# Designing a nanobody against an SMI1/KNR4 family protein

The target is an SMI1/KNR4 family protein from Flavobacteriales: MEYKFTTNPYGQKNMSDKMFGIDVATLSQEDWALEGIGWDEWTVEEIQMIIDESKALQGNQTYTYQIVGSDLIIIIDRPLGAYFFSARSEKEEADIIWSFDKFIDFMEQFKAFVRENS

The starting nanobody, numbered sequentially along its chain, is: QVQLVESGGGMVQPGGSLRLSCAASGFTVYDYLMSWVRRAPGKGPEWVSYIIPGKNAKIYADSVKGRFTISRDNAKNTLYLQMNSLKPEDTALYYCARVGLNQRNDDAYWGQGTQVTVSS

This is the structural model for those sequences.
Amino acid sequence: MEYKFTTNPYGQKNMSDKMFGIDVATLSQEDWALEGIGWDEWTVEEIQMIIDESKALQGNQTYTYQIVGSDLIIIIDRPLGAYFFSARSEKEEADIIWSFDKFIDFMEQFKAFVRENS
Amino acid sequence: QVQLVESGGGMVQPGGSLRLSCAASGFTVYDYLMSWVRRAPGKGPEWVSYIIPGKNAKIYADSVKGRFTISRDNAKNTLYLQMNSLKPEDTALYYCARVGLNQRNDDAYWGQGTQVTVSS
């Protein structure tokens, strides 16, 4: 698995509630914007909704999703893929660009993790 | 009340330039995901560009990349689209949109649009 999913992405010692995300200590510099994923209250239903909306896109439609706790913005466009914009970045372009298939595969794996740990 | 008023369209020859404006009221443009969308005759809506709330990050559709520039003027609460090297296929009704995050485009706020016609 390319990314290490965890219930404690930020390594907090006194955390009582699970936070589903990627272990930020394992993120490469090119993928660092993914640290923002853990700031949402992820459910299987929410992840499935994002997958379904993304797959339903036709032509030049887009789907947009914001992770409220980190303000990470994801814009999904079926022909071009998924664009990630970190609120902590000063770049004038996307921080991460994934192909559509990579984005869906990531979300399916993340969904499986969330399902298994809920 | 949220309002978006587009202007700056017109007729231009291929290779020409136009600057579209979108005057916004009822909200602060800087705080929202803003987009330009176009609708060519007989076609559905086609996104052109986005500008990210709270920062200067932008994206463009491949068909306009390198030719179009999205920007905003926070003092005037106005969104712009600078269009250079215009082609006949850029002929469309151009809309300014406030795009809701976690929403489909059909839930966005739109203006009436401004017509751009590129013909030789």
């Amino acid at each position: 698995m390319e990314y290490k999913f965890t219930t404690n992405p930020y390594g907090q010692k006194n955390m009582s509630d699970k936070m589903f995300g990627i272990d930020v200590a394992t993120l490469s510099q090119e993928d660092w914007a993914l640290e923002g994923i853990g700031w949402d209250e992820w459910t299987v239903e929410e992840i499935q909704m994002i997958i379904d909306e993304s797959k339903a896109l036709q032509g030049n439609q887009t789907y947009t999703y914001q992770i409220v706790g980190s303000d990470l913005i994801i814009i999904i466009d079926r022909p071009l893929g998924a664009y990630f914009f970190s609120a902590r970045s000063e770049k004038e372009e996307a921080d991460i660009i994934w192909s559509f298939d990579k984005f869906i595969d990531f979300m399916e794996q993340f969904k499986a993790f969330v399902r298994e740990n809920s | 009340q949220v309002q978006l008023v587009e202007s700056g369209g017109g007729m231009v020859q291929p290779g020409g330039s136009l600057r579209l404006s979108c005057a916004a009221s009822g909200f602060t443009v800087y705080d929202y995901l803003m987009s330009w969308v176009r609708r060519a005759p007989g076609k559905g809506p086609e996104w052109v560009s986005y500008i990210i709330p709270g920062k200067n990050a932008k994206i463009y559709a491949d068909s306009v990349k390198g030719r179009f520039t999205i920007s905003r003027d926070n003092a005037k609460n106005t969104l712009y689209l600078q269009m250079n090297s215009l082609k006949p296929e850029d002929t469309a009704l151009y809309y300014c949109a406030r795009v809701g995050l976690n929403q489909r485009n059909d839930d966005a706020y739109w203006g009436q649009g401004t017509q751009v016609t590129v013909s030789s």

Every structure and every effect on binding described here is computed, and none is measured.

1. Problem: What does Ala57Val, in the binder's CDR2 loop, do? Solution: Computed binding goes down, and the starting design remains the incumbent. Ala57 rests against the target's Phe85 and Glu92, whereas the mutant cannot be placed reliably on the target. A branched side chain may be too bulky here.

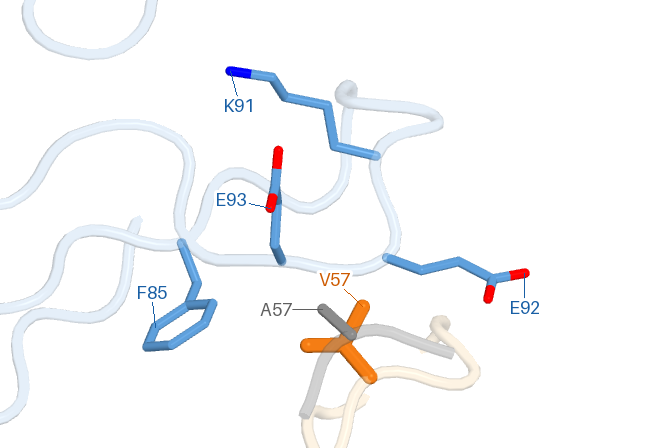
Ala57Val beside target Phe85 and Glu92, with the old side chain gray, the new one orange and target residues blue. In every panel, a dashed line is a polar contact in that particular model; the text counts only contacts that most of the models share.

2. Problem: Does Lys55Arg in CDR2 matter, given that it keeps the positive charge? Solution: Computed binding goes up, and this mutant becomes the incumbent. Lysine hydrogen-bonds to the backbone of target Ser86. Arginine keeps that bond and adds others to the target's Lys91 and Glu93 backbones, packing against Phe85 and Ser89 and forming a salt bridge with Asp95. Its broad guanidinium group probably suits this cluster of oxygens. Elsewhere, binder Gly100 loses its backbone hydrogen bond to target Thr64.

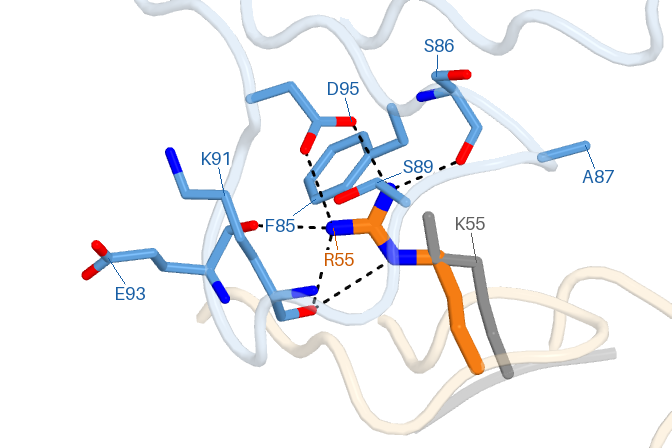
Lys55Arg among target Phe85, Ser86, Ser89, Lys91, Glu93 and Asp95.

3. Problem: What comes of adding a methyl group in CDR3 with Gly100Ala? Solution: Computed binding holds about level, so the incumbent stays. Glycine only grazes target Thr64; alanine regains the backbone hydrogen bond to it, which seems to be worth little.

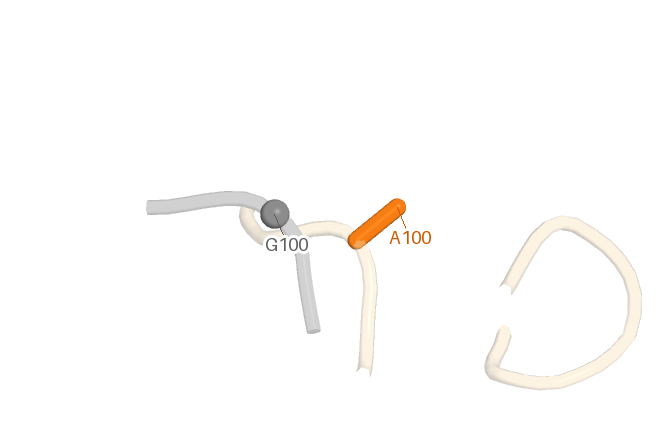
Gly100Ala, with no target residue near enough to draw.

4. Problem: How does Asn56His fare in CDR2? Solution: It sends computed binding down and is dropped. Asn56 lies against target Glu92 and hydrogen-bonds to it. Histidine yields no dependable model of the complex, perhaps because its ring cannot reproduce the smaller amide's fit.

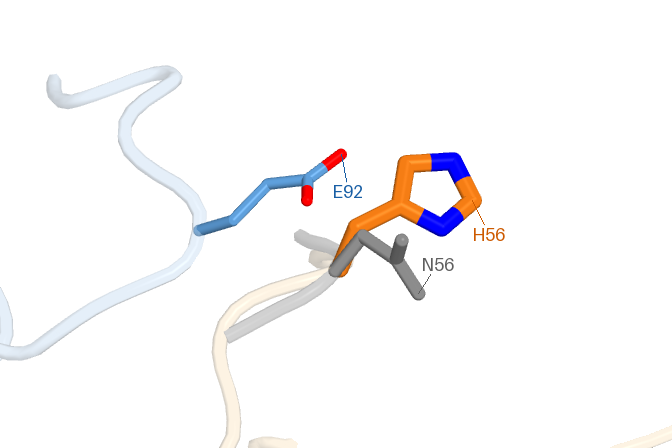
Asn56His next to target Glu92.

5. Problem: What if Arg55Lys in CDR2 comes with Gly100Lys and Gln103Lys in CDR3? Solution: Computed binding scarcely moves, and the incumbent stands. Lys55 keeps the links to target Ser86 and Asp95 but loses arginine's others, while Lys100 only brushes target Thr64. Position 103 trades packing on target Tyr65 for salt bridges to the target's Asp40 and Glu46 and contact with its Val68. Gains there may offset losses at 55.

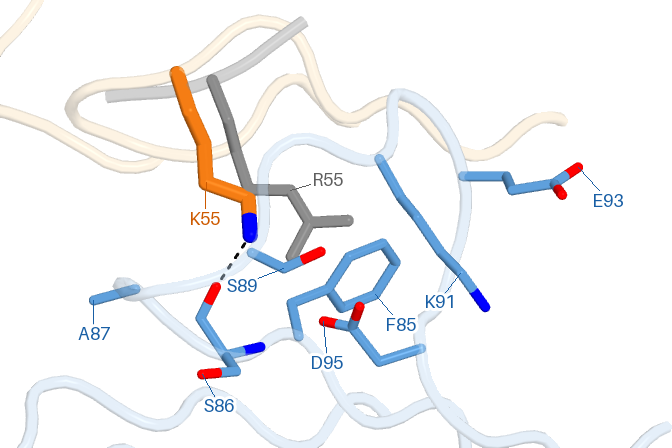
Arg55Lys near target Ser86, Lys91, Glu93 and Asp95.

6. Problem: What happens when Gln103Gly removes a CDR3 side chain? Solution: Computed binding goes up, giving a new incumbent. Glutamine's packing against target Tyr65 gives way to a backbone-to-backbone hydrogen bond with target Thr64, which binder Leu101 now touches too. Glycine plausibly lets the loop settle closer along this target strand.

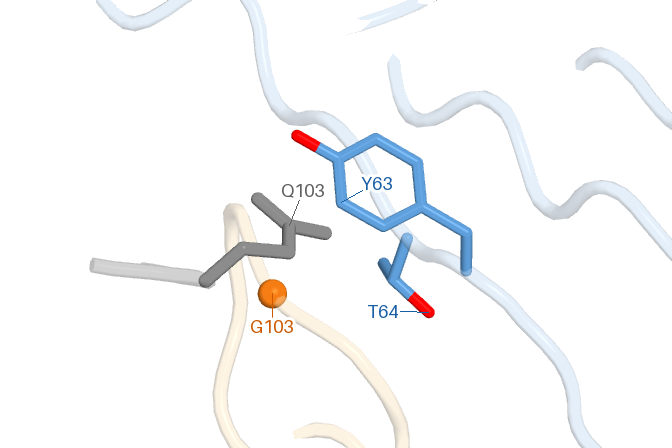
Gln103Gly by target Tyr63 and Thr64, with the old binder laid onto the new pose.

7. Problem: Further along CDR3, what do Asn105Leu and Asp106Leu do together? Solution: They take computed binding up, and both are carried forward. Position 105 keeps its backbone pairing with target Thr62, and Leu106 meets target Gln61 where aspartate has no steady partner. Binder Trp47 gains hydrogen bonds with target Asn60 and Asp77, and binder Gly100 bonds to target Thr64 again as Leu101 leaves it. The loop may sit better overall, but neither replacement can claim the credit alone.

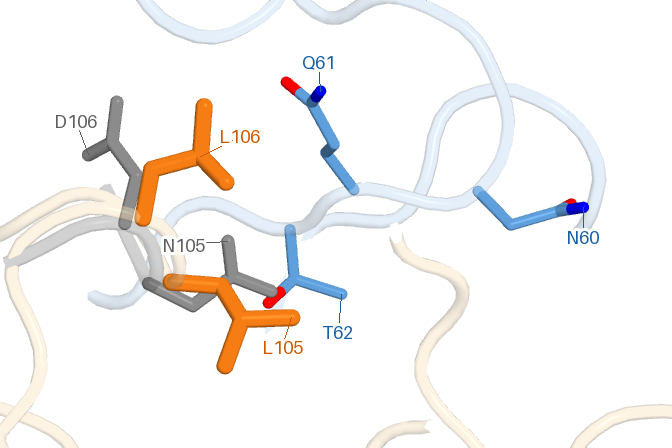
Asn105Leu and Asp106Leu alongside target Asn60, Gln61 and Thr62.

8. Problem: What follows from shortening CDR2 side chains with Ile52Val and Ile59Val? Solution: Computed binding goes down sharply, so both isoleucines stay. Val52 still touches target Phe85, and Val59 keeps target Tyr83 and Phe85 but no longer reaches Ile75. Looser packing on this hydrophobic face is a likely cause, though each replacement's share is unknown.

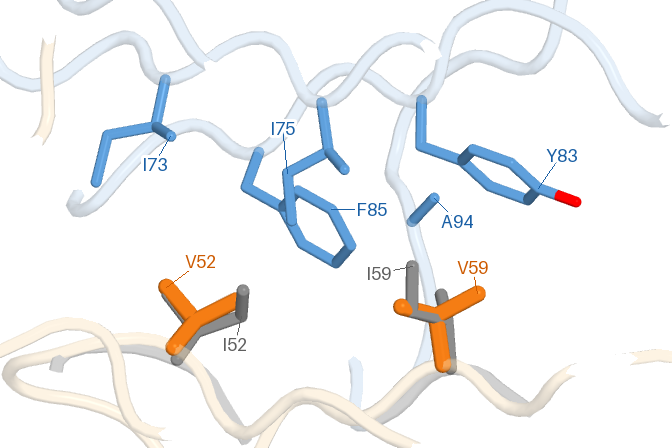
Ile52Val and Ile59Val facing target Ile73, Ile75, Tyr83 and Phe85.

9. Problem: What does Gly100Lys in CDR3 do on its own? Solution: Computed binding is about unchanged, as is expected of a tolerated replacement, and the incumbent stays. Position 100 loses its backbone hydrogen bond to target Thr64, and some other contacts slip, but binder Asn102 gains backbone pairing with that threonine. The loop seems to exchange contacts at little net cost.

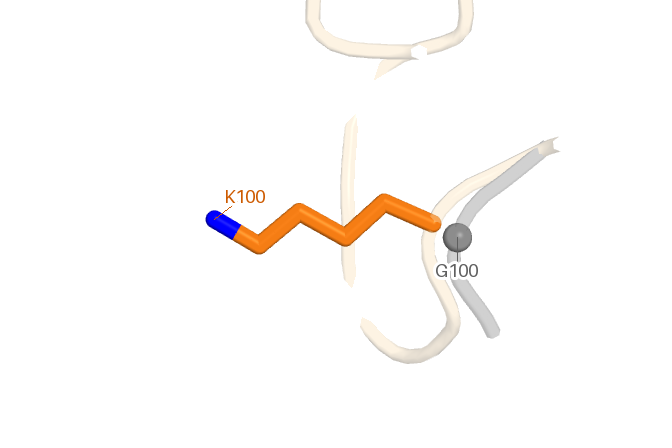
Gly100Lys, with no target residue within drawing distance.

10. Problem: How do Asn56Thr and Ile59Val combine in CDR2? Solution: Computed binding goes down, and neither is kept. In this incumbent Asn56 only skims target Glu92, and threonine does likewise. Val59 again falls short of target Ile75, which suggests lost packing as a cause without clearing the threonine.

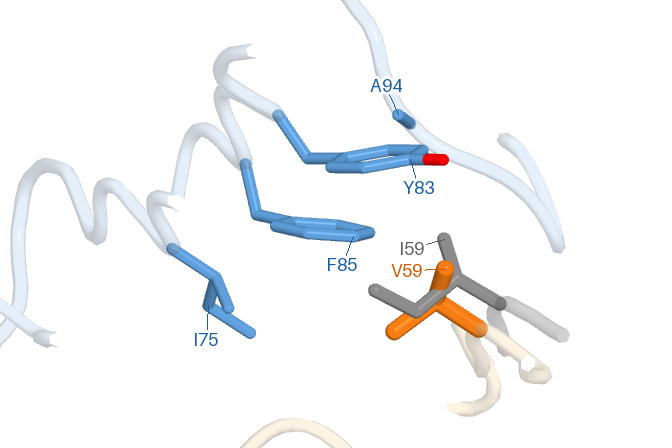
Ile59Val opposite target Ile75, Tyr83 and Phe85.

11. Problem: What is the effect of Leu106Gly in CDR3? Solution: Down goes computed binding, and leucine stays. Contact with target Gln61 disappears, as does the hydrogen bond from binder Gly100 to target Thr64. Glycine may leave this stretch of the loop too mobile.

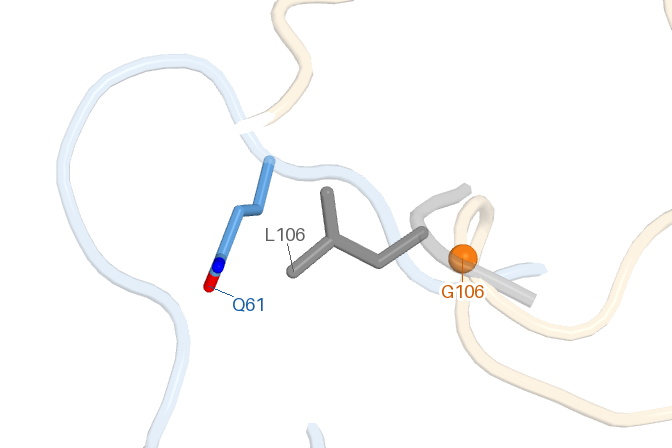
Leu106Gly beside target Gln61.

12. Problem: What about Arg55Lys in CDR2 with Arg104Pro and Leu105Asp in CDR3? Solution: Computed binding goes far down, and the mutant is set aside. Lys55 loses the salt bridge to target Asp95 and the contacts with target Phe85 and Lys91. Pro104 touches target Tyr63 but gives up arginine's salt bridge to target Glu53. Asp105 adds hydrogen bonds to target Thr62, apparently too little to compensate. The lost salt bridges and proline's rigidity could all contribute.

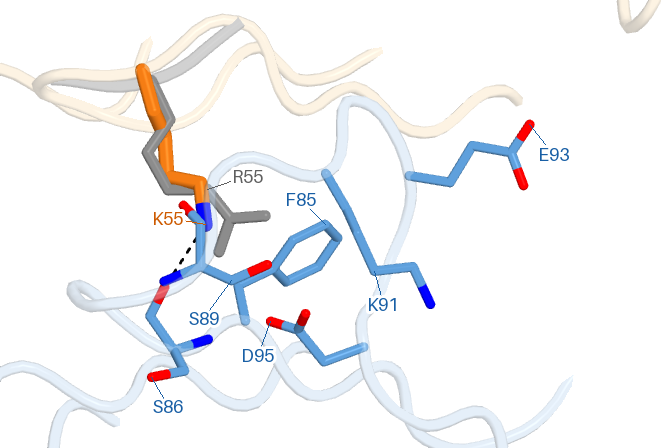
Arg55Lys with target Phe85, Ser86, Ser89, Lys91 and Asp95.

13. Problem: How does the design respond to Leu101Gly in CDR3? Solution: Computed binding stays roughly steady, and the incumbent is retained. Leucine packs against target Gln66 and pairs with its backbone. Glycine loses the packing but still hydrogen-bonds to that residue through its own backbone, so the side chain appears dispensable.

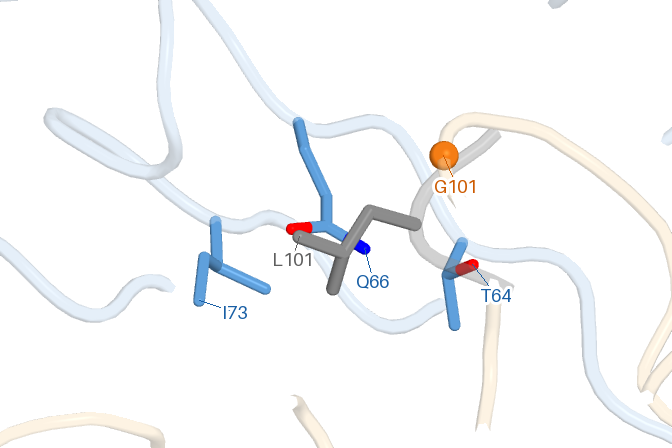
Leu101Gly near target Thr64, Gln66 and Ile73.

14. Problem: What does an aromatic ring do in CDR2, as in Ala57Tyr? Solution: It drives computed binding steeply down, and alanine is kept. Alanine's fit against target Phe85 and Glu92 gives way to a complex too uncertain to interpret. Taken with valine's result, this suggests there is little spare room.

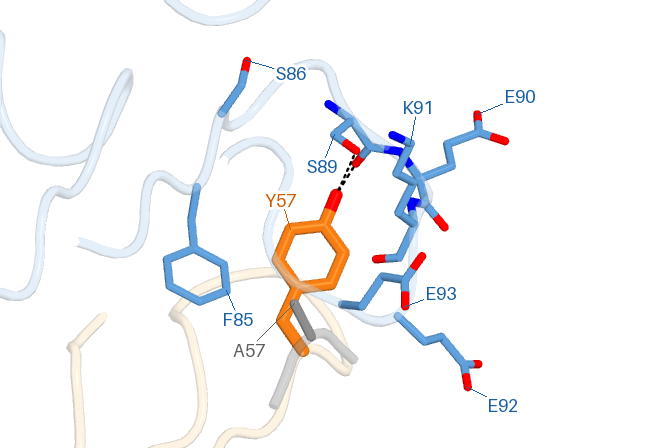
Ala57Tyr with target Phe85, Ser86, Lys91 and Glu92.

15. Problem: And Ile52Trp, elsewhere in CDR2? Solution: Computed binding goes down a long way, leaving the incumbent in place. Isoleucine leans on target Phe85, but with tryptophan no convincing bound arrangement emerges. The large indole probably does not fit, hydrophobic though it is.

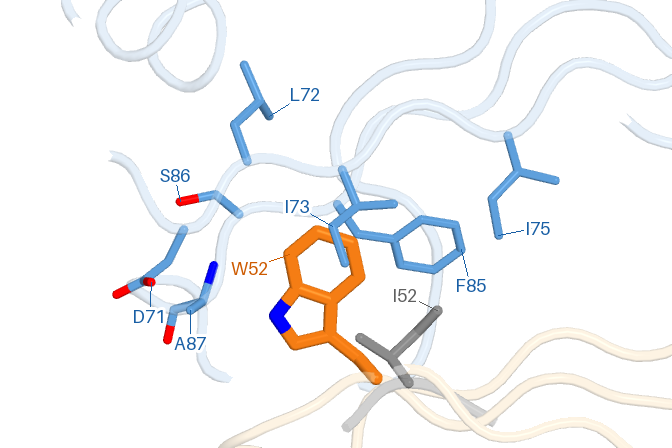
Ile52Trp facing target Ile73, Ile75 and Phe85.

16. Problem: Where does Gly103His in CDR3 lead? Solution: Computed binding goes down heavily, so glycine remains. Histidine preserves the backbone pairing with target Thr64 but loses glycine's further hydrogen bond to it. Binder Leu101 also loses its pairing with target Gln66, and binder Leu106 its contact with target Gln61. The ring may push the loop out of position.

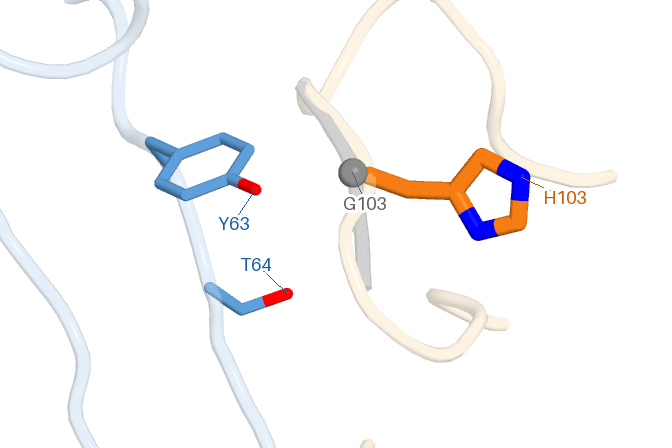
Gly103His by target Tyr63 and Thr64.

17. Problem: What results from Tyr50Leu, Pro53Ser and Ala57Arg, all in CDR2? Solution: Computed binding goes down greatly, and none is adopted. In the incumbent, Tyr50 hydrogen-bonds to target Thr62 and lies against target Ile75, Pro53 touches target Ile73, and Ala57 meets target Phe85 and Glu92. The mutant has no trustworthy placement. Crowding at 57 would match earlier results, but the other replacements may matter too.

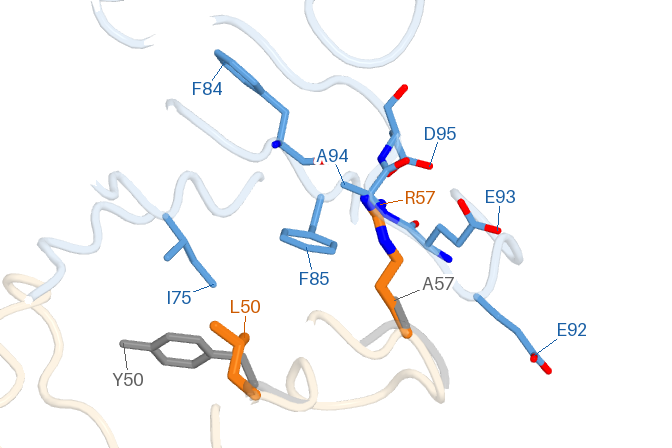
Ala57Arg and Tyr50Leu near target Ile75, Phe85 and Glu92, with the mutant laid onto the earlier design's pose.

18. Problem: How does Ile59Leu in CDR2 fare alongside Gly100Lys and Asn102Val in CDR3? Solution: Computed binding goes up, and all three enter the incumbent. Leu59 holds target Ile75 and Tyr83 while releasing Phe85. Lys100 loses the backbone bond to target Thr64, and Val102 keeps target Tyr65 but drops the hydrogen bond to Gln66. Binder Leu101 gains packing on target Ile73. Since Gly100Lys alone is neutral, the gain probably involves the other replacements, though the contacts do not clearly explain it.

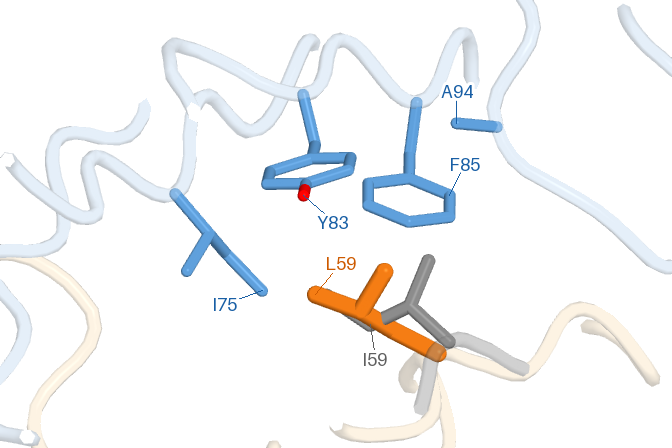
Ile59Leu opposite target Ile75, Tyr83 and Phe85.

19. Problem: What does a small polar side chain do in CDR3, as in Leu106Ser? Solution: Computed binding remains about level, and the incumbent keeps leucine. Serine hardly reaches target Gln61, against which leucine packs. That packing therefore seems unnecessary, and glycine's earlier cost may reflect flexibility.

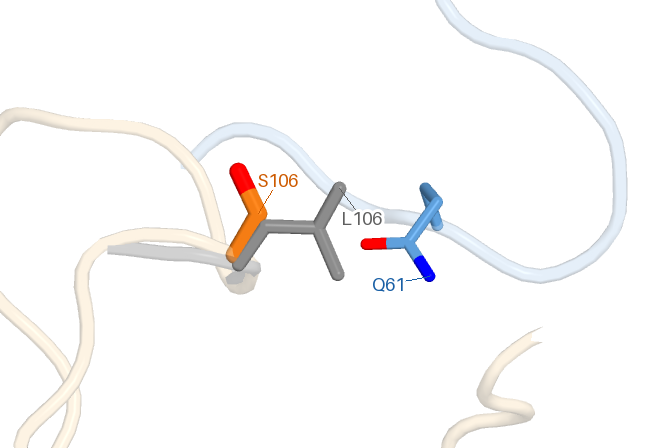
Leu106Ser beside target Gln61.

The best design overall is mutant 18, with computed binding far above the start. It carries Lys55Arg, Ile59Leu, Gly100Lys, Asn102Val, Gln103Gly, Asn105Leu and Asp106Leu, and its interface is predicted with confidence.

Its sequence is: QVQLVESGGGMVQPGGSLRLSCAASGFTVYDYLMSWVRRAPGKGPEWVSYIIPGRNAKLYADSVKGRFTISRDNAKNTLYLQMNSLKPEDTALYYCARVKLVGRLLDAYWGQGTQVTVSS

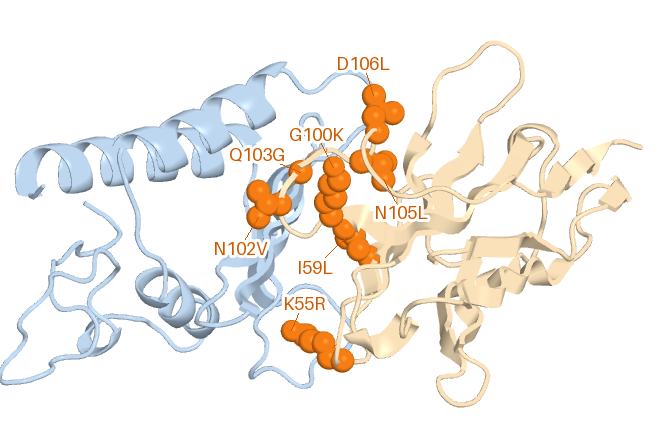
The final complex, with the target pale blue, the binder pale orange and side chains that differ from the start as orange spheres.

What, then, does this target want? The predictions favor a closely fitted CDR2 over the target's hydrophobic Ile73, Ile75, Tyr83 and Phe85. The binder supplies Tyr50, Ile52, Pro53, a small Ala57, and a side chain at 59 long enough to reach target Ile75. Beside this patch, they favor arginine at binder position 55, engaging target Asp95 and nearby backbone oxygens, and asparagine at 56. The binder's framework Trp47 also meets target Asn60, Thr62 and Asp77, although no mutant tests it.

In CDR3, the predictions favor backbone pairing from binder positions 101, 103 and 105 to target Gln66, Thr64 and Thr62, with glycine at 103 and binder Arg104 bridging to target Glu53. Binder positions 100 and 101 tolerate the replacements tried, and 106 accepts leucine or serine. They disfavor extra bulk at 57, tryptophan at 52, histidine at 56 or 103, glycine at 106, and the combinations that shorten 59 or give up the salt bridges at 55 and 104.